Fitting an antibody Fv to a cyanobacterial restriction endonuclease domain protein

This site posed a problem of mixed chemistry. A helix interleaved charged side chains with greasy ones, nearby strands added hydrophobic surface, and an acidic tail trailed beyond. A binder had to cover the nonpolar parts without stranding the charges among them.

The target was a restriction endonuclease domain-containing protein from unclassified Cyanobacteriota, possibly just one domain of it: MIPENLLNQAARWGFRYEVDKCGMTSIYSNNPDDRWKLELVSDRWILKINEIPQINFVSTEALQFLERQWLQNKTNNSGETDTE

The starting Fv was: VH: EVQLVQSGAEVKKPGESLKISCKGSGYNFNSQWTGWVRQMPGKGLEWMGIILPDDSDTRYSPSFQGQVTISADKSISTAYLQWSSLKASDTAMYYCARFRFPYGRFDFWGQGTLVTVSS VL: DIQMTQSPSSLSASVGDRVTITCRASQSIINDLNWYQQKPGKAPKLLIYAASSLQSGVPSRFSGSGSGTDFTLTISSLQPEDFATYYCQQGFLLPLTFGQGTKVEVK

In silico complex, binder last:
Amino acid sequence: MIPENLLNQAARWGFRYEVDKCGMTSIYSNNPDDRWKLELVSDRWILKINEIPQINFVSTEALQFLERQWLQNKTNNSGETDTE
Amino acid sequence: EVQLVQSGAEVKKPGESLKISCKGSGYNFNSQWTGWVRQMPGKGLEWMGIILPDDSDTRYSPSFQGQVTISADKSISTAYLQWSSLKASDTAMYYCARFRFPYGRFDFWGQGTLVTVSS
Amino acid sequence: DIQMTQSPSSLSASVGDRVTITCRASQSIINDLNWYQQKPGKAPKLLIYAASSLQSGVPSRFSGSGSGTDFTLTISSLQPEDFATYYCQQGFLLPLTFGQGTKVEVK
């Protein structure tokens, strides 16, 4: 029911998404180090890591996850590494 | 070495304003997240928010949204926590800490700023 | 919000004891679980991140395990400097949340 709002926000954060010919929607990172995707099944977003299902999110949790990934990517784009 | 140095202890009355500081050194402060954590006397740790100084992107805990302001001055590698009108219930220790991705951890901490608010 | 529940709230132990502290998340956080030590009047210190990774400079007697919702901090042989309060914290979703703490006291 609200995938368009979530997809619009995901796109604004720079995540790509695909809708296949069966209507299956998936959200991916543009960060090559990320191995996650979100796959919409009915009204739940399934978080998969290396194609293994981990968590079933409701839409608000999926947005929170995407926000967290976006915040992480901002730091990675800065290129700073941790020094002991 | 990574260091975060906080401003000194404060004794205030209800209704007064306050701005405390956290200066980072030994790393690129402006490109790293800095977080604020409250510890009320005898209580546990509470996350207040995080800021990325490079673009001033700030995320608040819902419990603190609208109650405090988190800000930064990039030119002096300093983050701030600020109240427009203190309450007695704001009496606490306030820590700043460097917040790291991945895993969302606080790897280096300031020494804390004790804020006492009493009539 | 993800709630973190530690147990026990406090324990008494002697030097040399094996100490185990548990932390339970209200939903899966995969392995985004961090452990901190705090001594009275001092800032917290990161001990373990990612459930089981030891922070640089932390003694090897500290270890962490678990994934999903159930996590454990273990001190294999308690030392005098280990009497402190320990906190778990999830970094998986905002808002970030801490456990309520476990105080390890001298017996």

The structures and binding effects here, however believable, were computed and not measured. Antibody residues are marked HC (heavy chain) or LC (light chain), and the rest belong to the target. Numbering runs sequentially along each chain, not by an antibody scheme.

1. HC F101L changed a CDR-H3 phenylalanine that lay against Arg68, Leu71 and Gln72 on the target helix. The variant's predicted affinity decreased sharply, and the starting Fv remained the working design. No reliable docking emerged, so I could only infer that leucine was a poor substitute for a broad, flat ring.

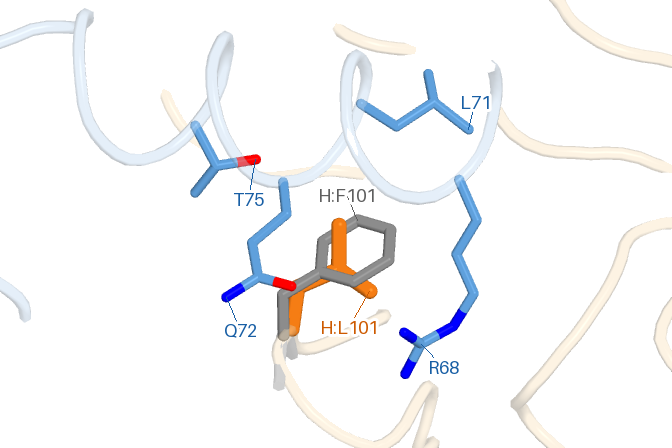
HC F101L beside target Arg68, Leu71, Gln72 and Thr75, with the old side chain gray, the new one orange and target residues blue. Only one of the repeated predictions is pictured each time, with dashes for its possible hydrogen bonds; the text counts only contacts that most of the models share.

2. HC L52F replaced a CDR-H2 leucine resting on Lys74. With this edit, the complex was predicted to form more readily, and the variant became the working design. HC Phe52 reached Thr75 as well, while HC Trp33 also settled against Lys74. Lysine has a long hydrocarbon stem, which the rings probably covered while leaving its charge available.

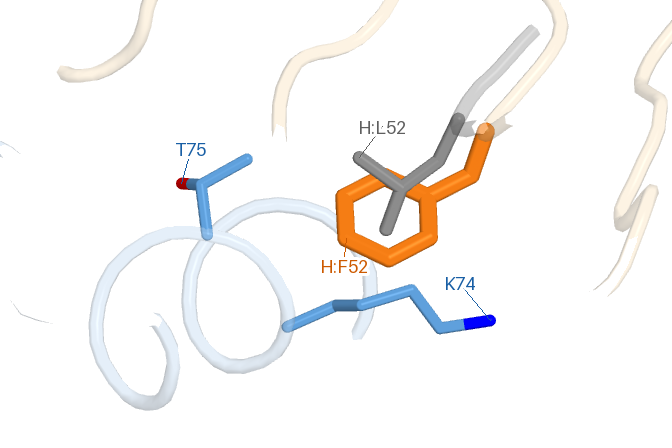
HC L52F with target Lys74 and Thr75.

3. HC D57H altered a CDR-H2 aspartate that touched Trp70 and formed a salt bridge with Lys74. The computed call was worse, so the aspartate stayed. Histidine touched both residues but lost the bridge, suggesting that contact alone could not replace the negative charge.

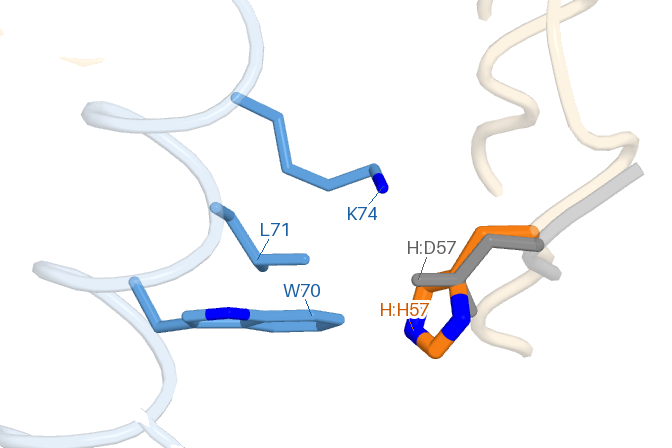
HC D57H with target Trp70, Leu71 and Lys74.

4. LC L94R put arginine in place of a CDR-L3 leucine that contacted Leu71. Modelled affinity decreased, and the edit was dropped. Arginine gained a salt bridge to Glu67 and a backbone hydrogen bond to Gln64, but the Leu71 contact vanished, as did the backbone bond from LC Gly91 to Arg68. The new ion pair apparently did not repay those losses.

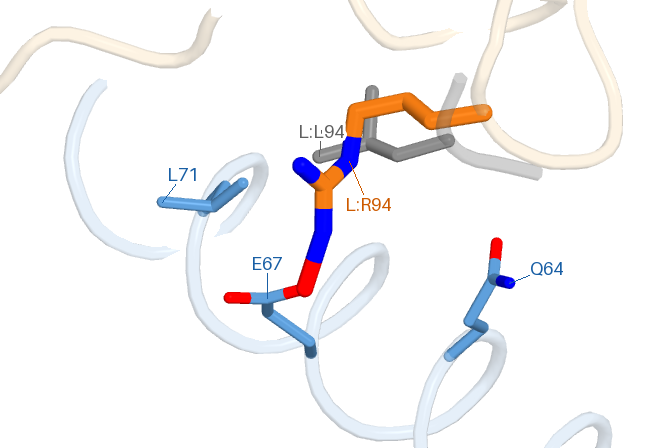
LC L94R with target Gln64, Glu67 and Leu71.

5. HC F101R exchanged the ring lying on Arg68, Leu71 and Gln72 for a flexible cation. The complex was expected to form far less readily, and the edit was discarded. The model found no convincing placement. Beyond removing the ring, this edit may have brought like charges together at Arg68.

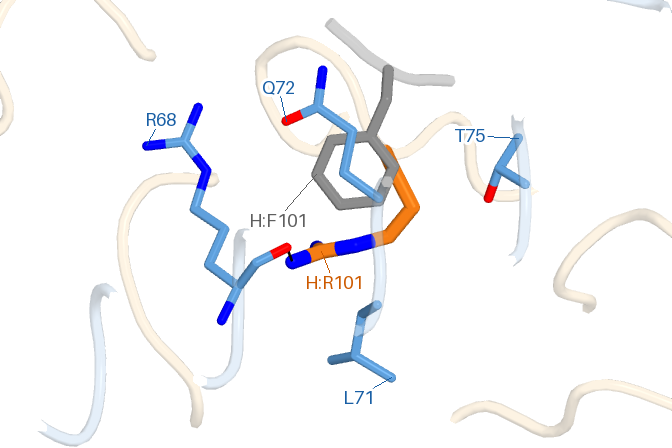
HC F101R with target Arg68, Leu71, Gln72 and Thr75.

6. LC S28W enlarged a CDR-L1 serine that touched Ile55 on a target strand. The prediction came out worse, so serine was kept. Tryptophan contacted Gln54 and Ile55, but LC Ile30 and LC Phe92 both lost Ile55, and HC Asp107 came near the like-charged Asp82. The rigid indole likely displaced useful packing by its neighbours.

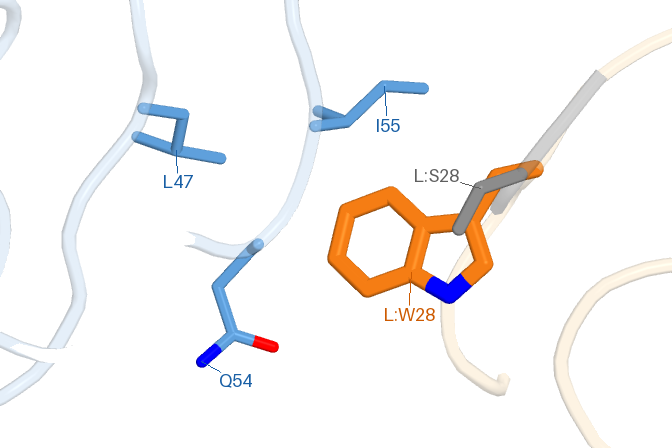
LC S28W with target Leu47, Gln54 and Ile55.

7. HC I50M changed a CDR-H2 isoleucine that only grazed Leu71. Predicted affinity fell steeply, and the working design stood. Methionine hardly reached Leu71 either, while HC Trp33 lost Lys74 and LC Ile30 picked up Ile49. These shifts did not readily explain so large a drop, though isoleucine may have braced the nearby tryptophan.

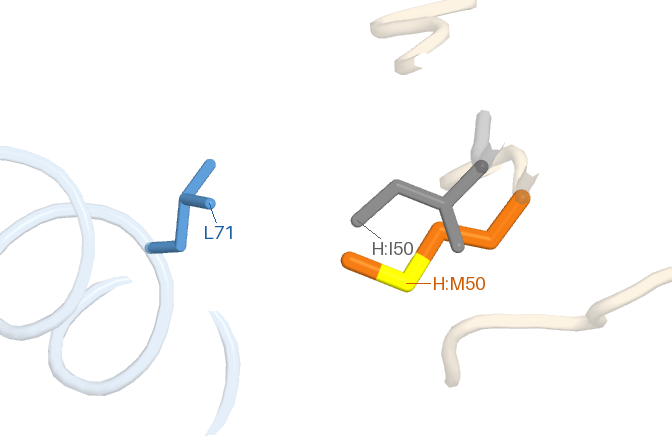
HC I50M with target Leu71.

8. HC R100D reversed the charge of a CDR-H3 arginine that lay against Asp82 in the tail and formed a salt bridge with it. In the model, the complex formed much less readily, and the edit was rejected. No trustworthy arrangement was found. Losing the bridge and facing an acidic tail with another acid was the likely cause.

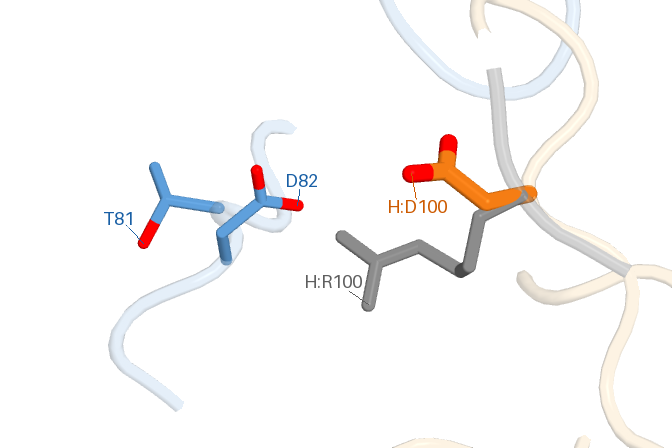
HC R100D laid onto the earlier design's pose, with target Thr81 and Asp82.

9. LC L93F replaced a CDR-L3 leucine that sat on Gln64 and Phe65. The computed call was better, and this edit joined HC L52F in the working design. The ring extended to Phe57 and Glu61, probably filling the space between strand and helix more completely. LC Leu94 gained a backbone hydrogen bond to Gln64 but left Leu71, and LC Phe92 left Phe65.

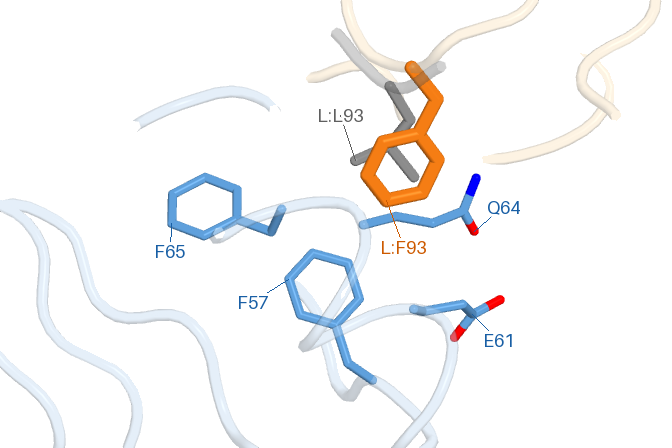
LC L93F with target Phe57, Glu61, Gln64 and Phe65.

10. LC I30Y changed a CDR-L1 isoleucine lying on Gln54 and Ile55. The variant's expected affinity decreased greatly, so isoleucine stayed. Tyrosine touched Ile49 and Gln54 but not Ile55, while LC Phe92 regained Phe65. The longer side chain seemed to overshoot the hydrophobic spot that isoleucine had covered.

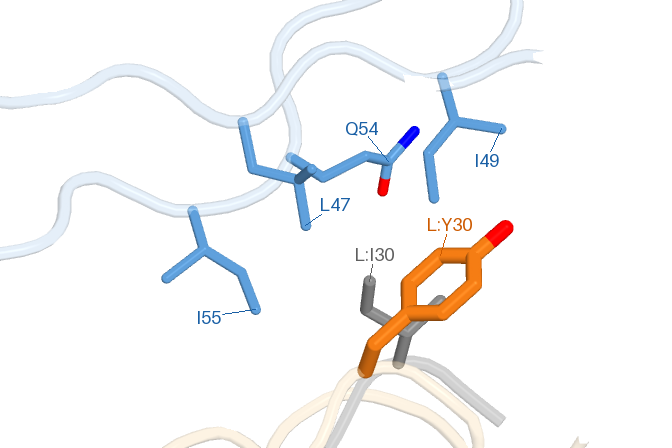
LC I30Y with target Leu47, Ile49, Gln54 and Ile55.

11. LC S28R gave the serine beside Ile55 a long, charged side chain. The complex was predicted to form about as readily, and the edit was not adopted. Arginine kept Ile55 and hydrogen-bonded to the Gln54 backbone. LC Phe92 gained contact with Arg68, but LC Gly91 lost its bond there. Arginine's flexibility may have let it fit where tryptophan had not, with gains and losses cancelling.

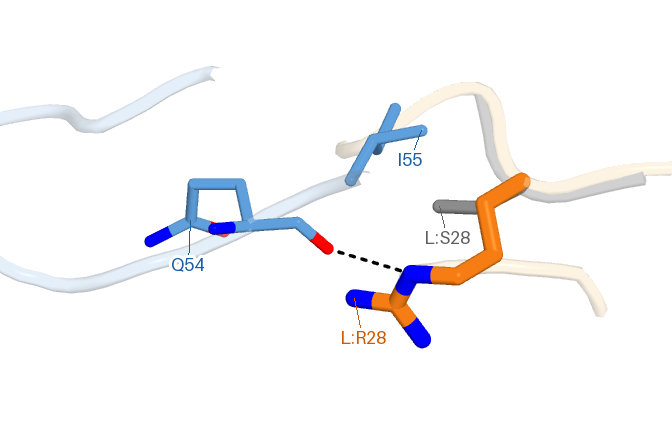
LC S28R with target Gln54 and Ile55.

12. HC R100F swapped the arginine paired with Asp82 for an uncharged ring. The modelled verdict was far worse, and arginine remained. Phenylalanine made no lasting target contact, and HC Trp33 lost its bond to the Leu71 backbone, although HC Pro102 reached Gln72 and LC Ile30 reached Ile49. Taken with the aspartate variant, this pointed to a need for positive charge.

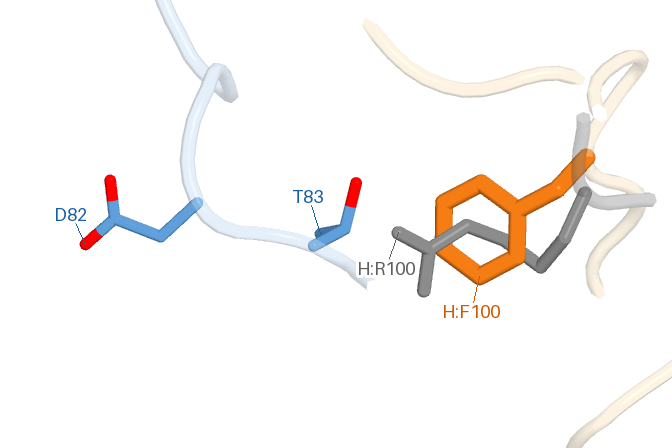
HC R100F with target Asp82 and Thr83.

13. LC F93H altered the ring nestled among Phe57, Glu61, Gln64 and Phe65. Computed affinity dropped heavily, and the edit was set aside. The variant had no dependable bound structure. Presumably the smaller, more polar imidazole suited the target's phenylalanines poorly.

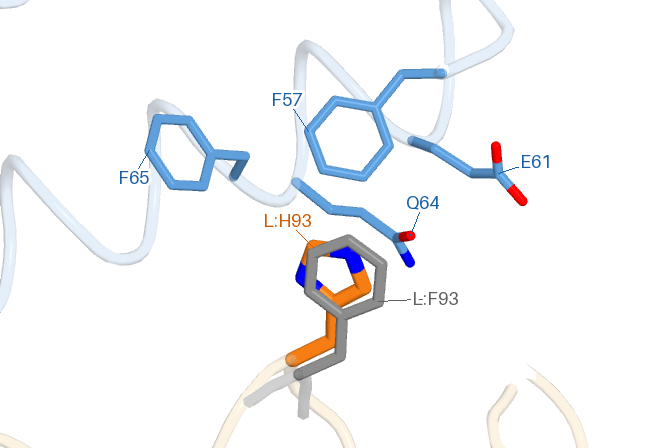
LC F93H with target Phe57, Glu61, Gln64 and Phe65.

14. LC F93Y added a hydroxyl to that same ring among Phe57, Glu61, Gln64 and Phe65. The complex was expected to form far less readily, so phenylalanine was retained. Tyrosine held Phe57 and Gln64 but lost Glu61 and Phe65, the latter now touched by LC Phe92. The spot probably lacked room or a partner for the hydroxyl.

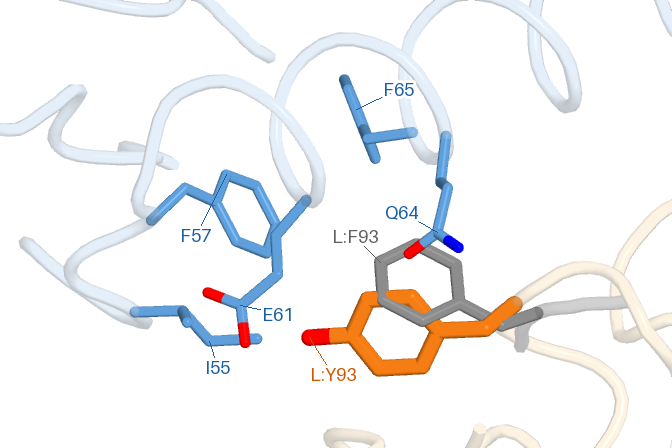
LC F93Y with target Ile55, Phe57, Glu61, Gln64 and Phe65.

15. HC F101V shrank the CDR-H3 phenylalanine, which by then rested on Leu71 and Gln72. The predicted call was much worse, and the working design was unchanged. Valine kept both contacts and added a backbone hydrogen bond to Arg68, so the contacts alone did not explain the result. Together with leucine and arginine, it suggested that the ring's area and shape mattered.

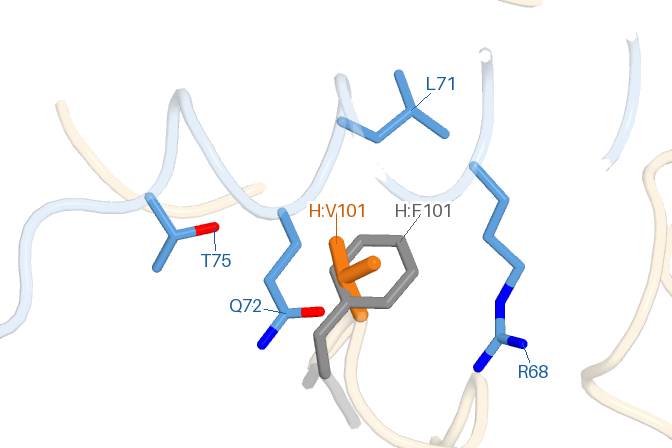
HC F101V with target Arg68, Leu71, Gln72 and Thr75.

16. LC S56H changed a CDR-L2 serine with no persistent target contact. Predicted affinity was roughly maintained, and the edit was not carried forward. Histidine made no stable contact either, which likely explained the indifference. A salt bridge appeared between HC Arg105 and Glu84, without evident benefit.

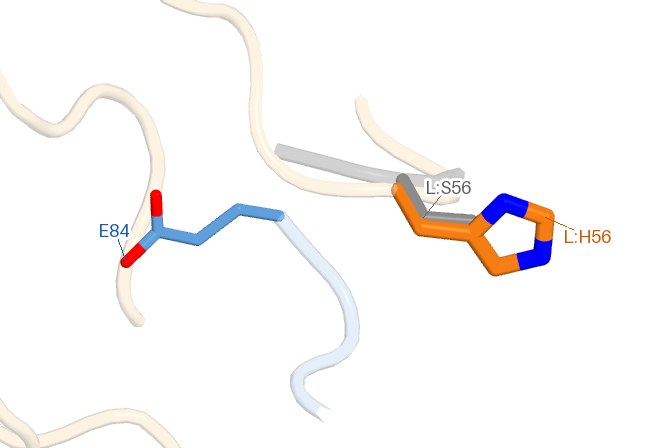
LC S56H with target Glu84.

17. HC F52Y added a hydroxyl to the ring covering Lys74 and Thr75. The modelled complex formed about as readily, so phenylalanine stayed. Tyrosine remained on Lys74 and hydrogen-bonded to its backbone but lost Thr75. HC Asp57 gained packing against Lys74, while LC Gly91 lost its bond to Arg68. This looked like an even trade at a position that accepted either ring.

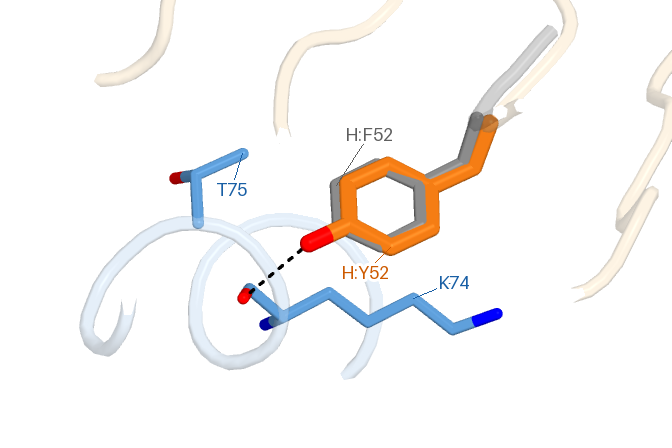
HC F52Y with target Lys74 and Thr75.

18. LC L94V shortened the CDR-L3 leucine, whose remaining contact was a backbone hydrogen bond to Gln64. The computed call was better, and the edit entered the working design. Valine bonded to Gln64 backbone to backbone and nestled against Glu67, Arg68 and Leu71. HC Ile50 closed on Leu71, HC Trp33 reached Trp70 and HC Asn28 bonded to Glu80, while LC Ile30 lost Gln54 and LC Phe92 lost its bond to Arg68. A compact side chain probably let the helix seat more closely than leucine or arginine had.

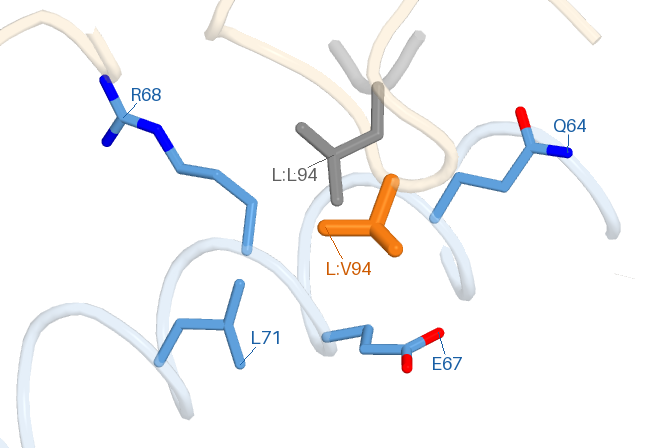
LC L94V with target Gln64, Glu67, Arg68 and Leu71.

The best design overall carried HC L52F and LC L93F/L94V. It was predicted to bind far better than the starting Fv, with a confidently modelled interface.

Its sequences were: VH: EVQLVQSGAEVKKPGESLKISCKGSGYNFNSQWTGWVRQMPGKGLEWMGIIFPDDSDTRYSPSFQGQVTISADKSISTAYLQWSSLKASDTAMYYCARFRFPYGRFDFWGQGTLVTVSS VL: DIQMTQSPSSLSASVGDRVTITCRASQSIINDLNWYQQKPGKAPKLLIYAASSLQSGVPSRFSGSGSGTDFTLTISSLQPEDFATYYCQQGFFVPLTFGQGTKVEVK

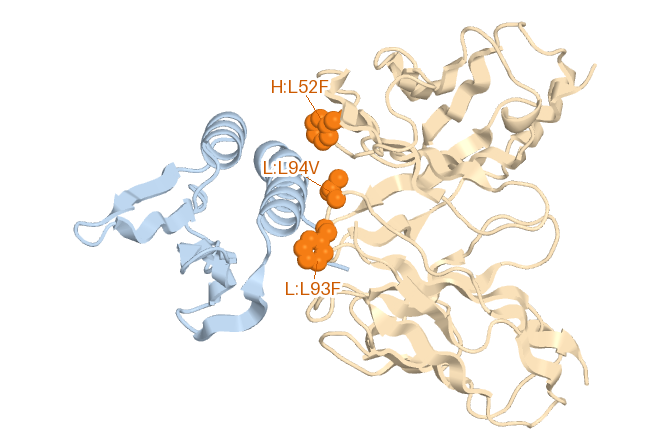
The whole final complex, with the target pale blue, the binder pale orange and side chains that differ from the start as orange spheres.

For this target, the predictions favored shape-matched nonpolar side chains along the helix: phenylalanine at HC 101 over Arg68, Leu71 and Gln72, phenylalanine at LC 93 between Phe57 and Phe65, compact valine at LC 94, and phenylalanine or tyrosine at HC 52 on Lys74. They also favored keeping isoleucine at HC 50 and LC 30, and complementary charges at HC Asp57 for Lys74 and HC Arg100 for Asp82. HC Trp33 and LC Phe92 packed broadly, and HC Asp55, HC Arg59 and LC Asp32 paired with Lys74, Glu67 and Arg68 respectively, but none of these was tested by an edit.

The predictions argued against removing the HC 101 ring, putting polar rings at LC 93, crowding Ile55 with large aromatics from CDR-L1, or giving up the charges at HC 57 and HC 100. Added hydrogen bonds or salt bridges brought no expected gain when they came at the cost of existing contacts.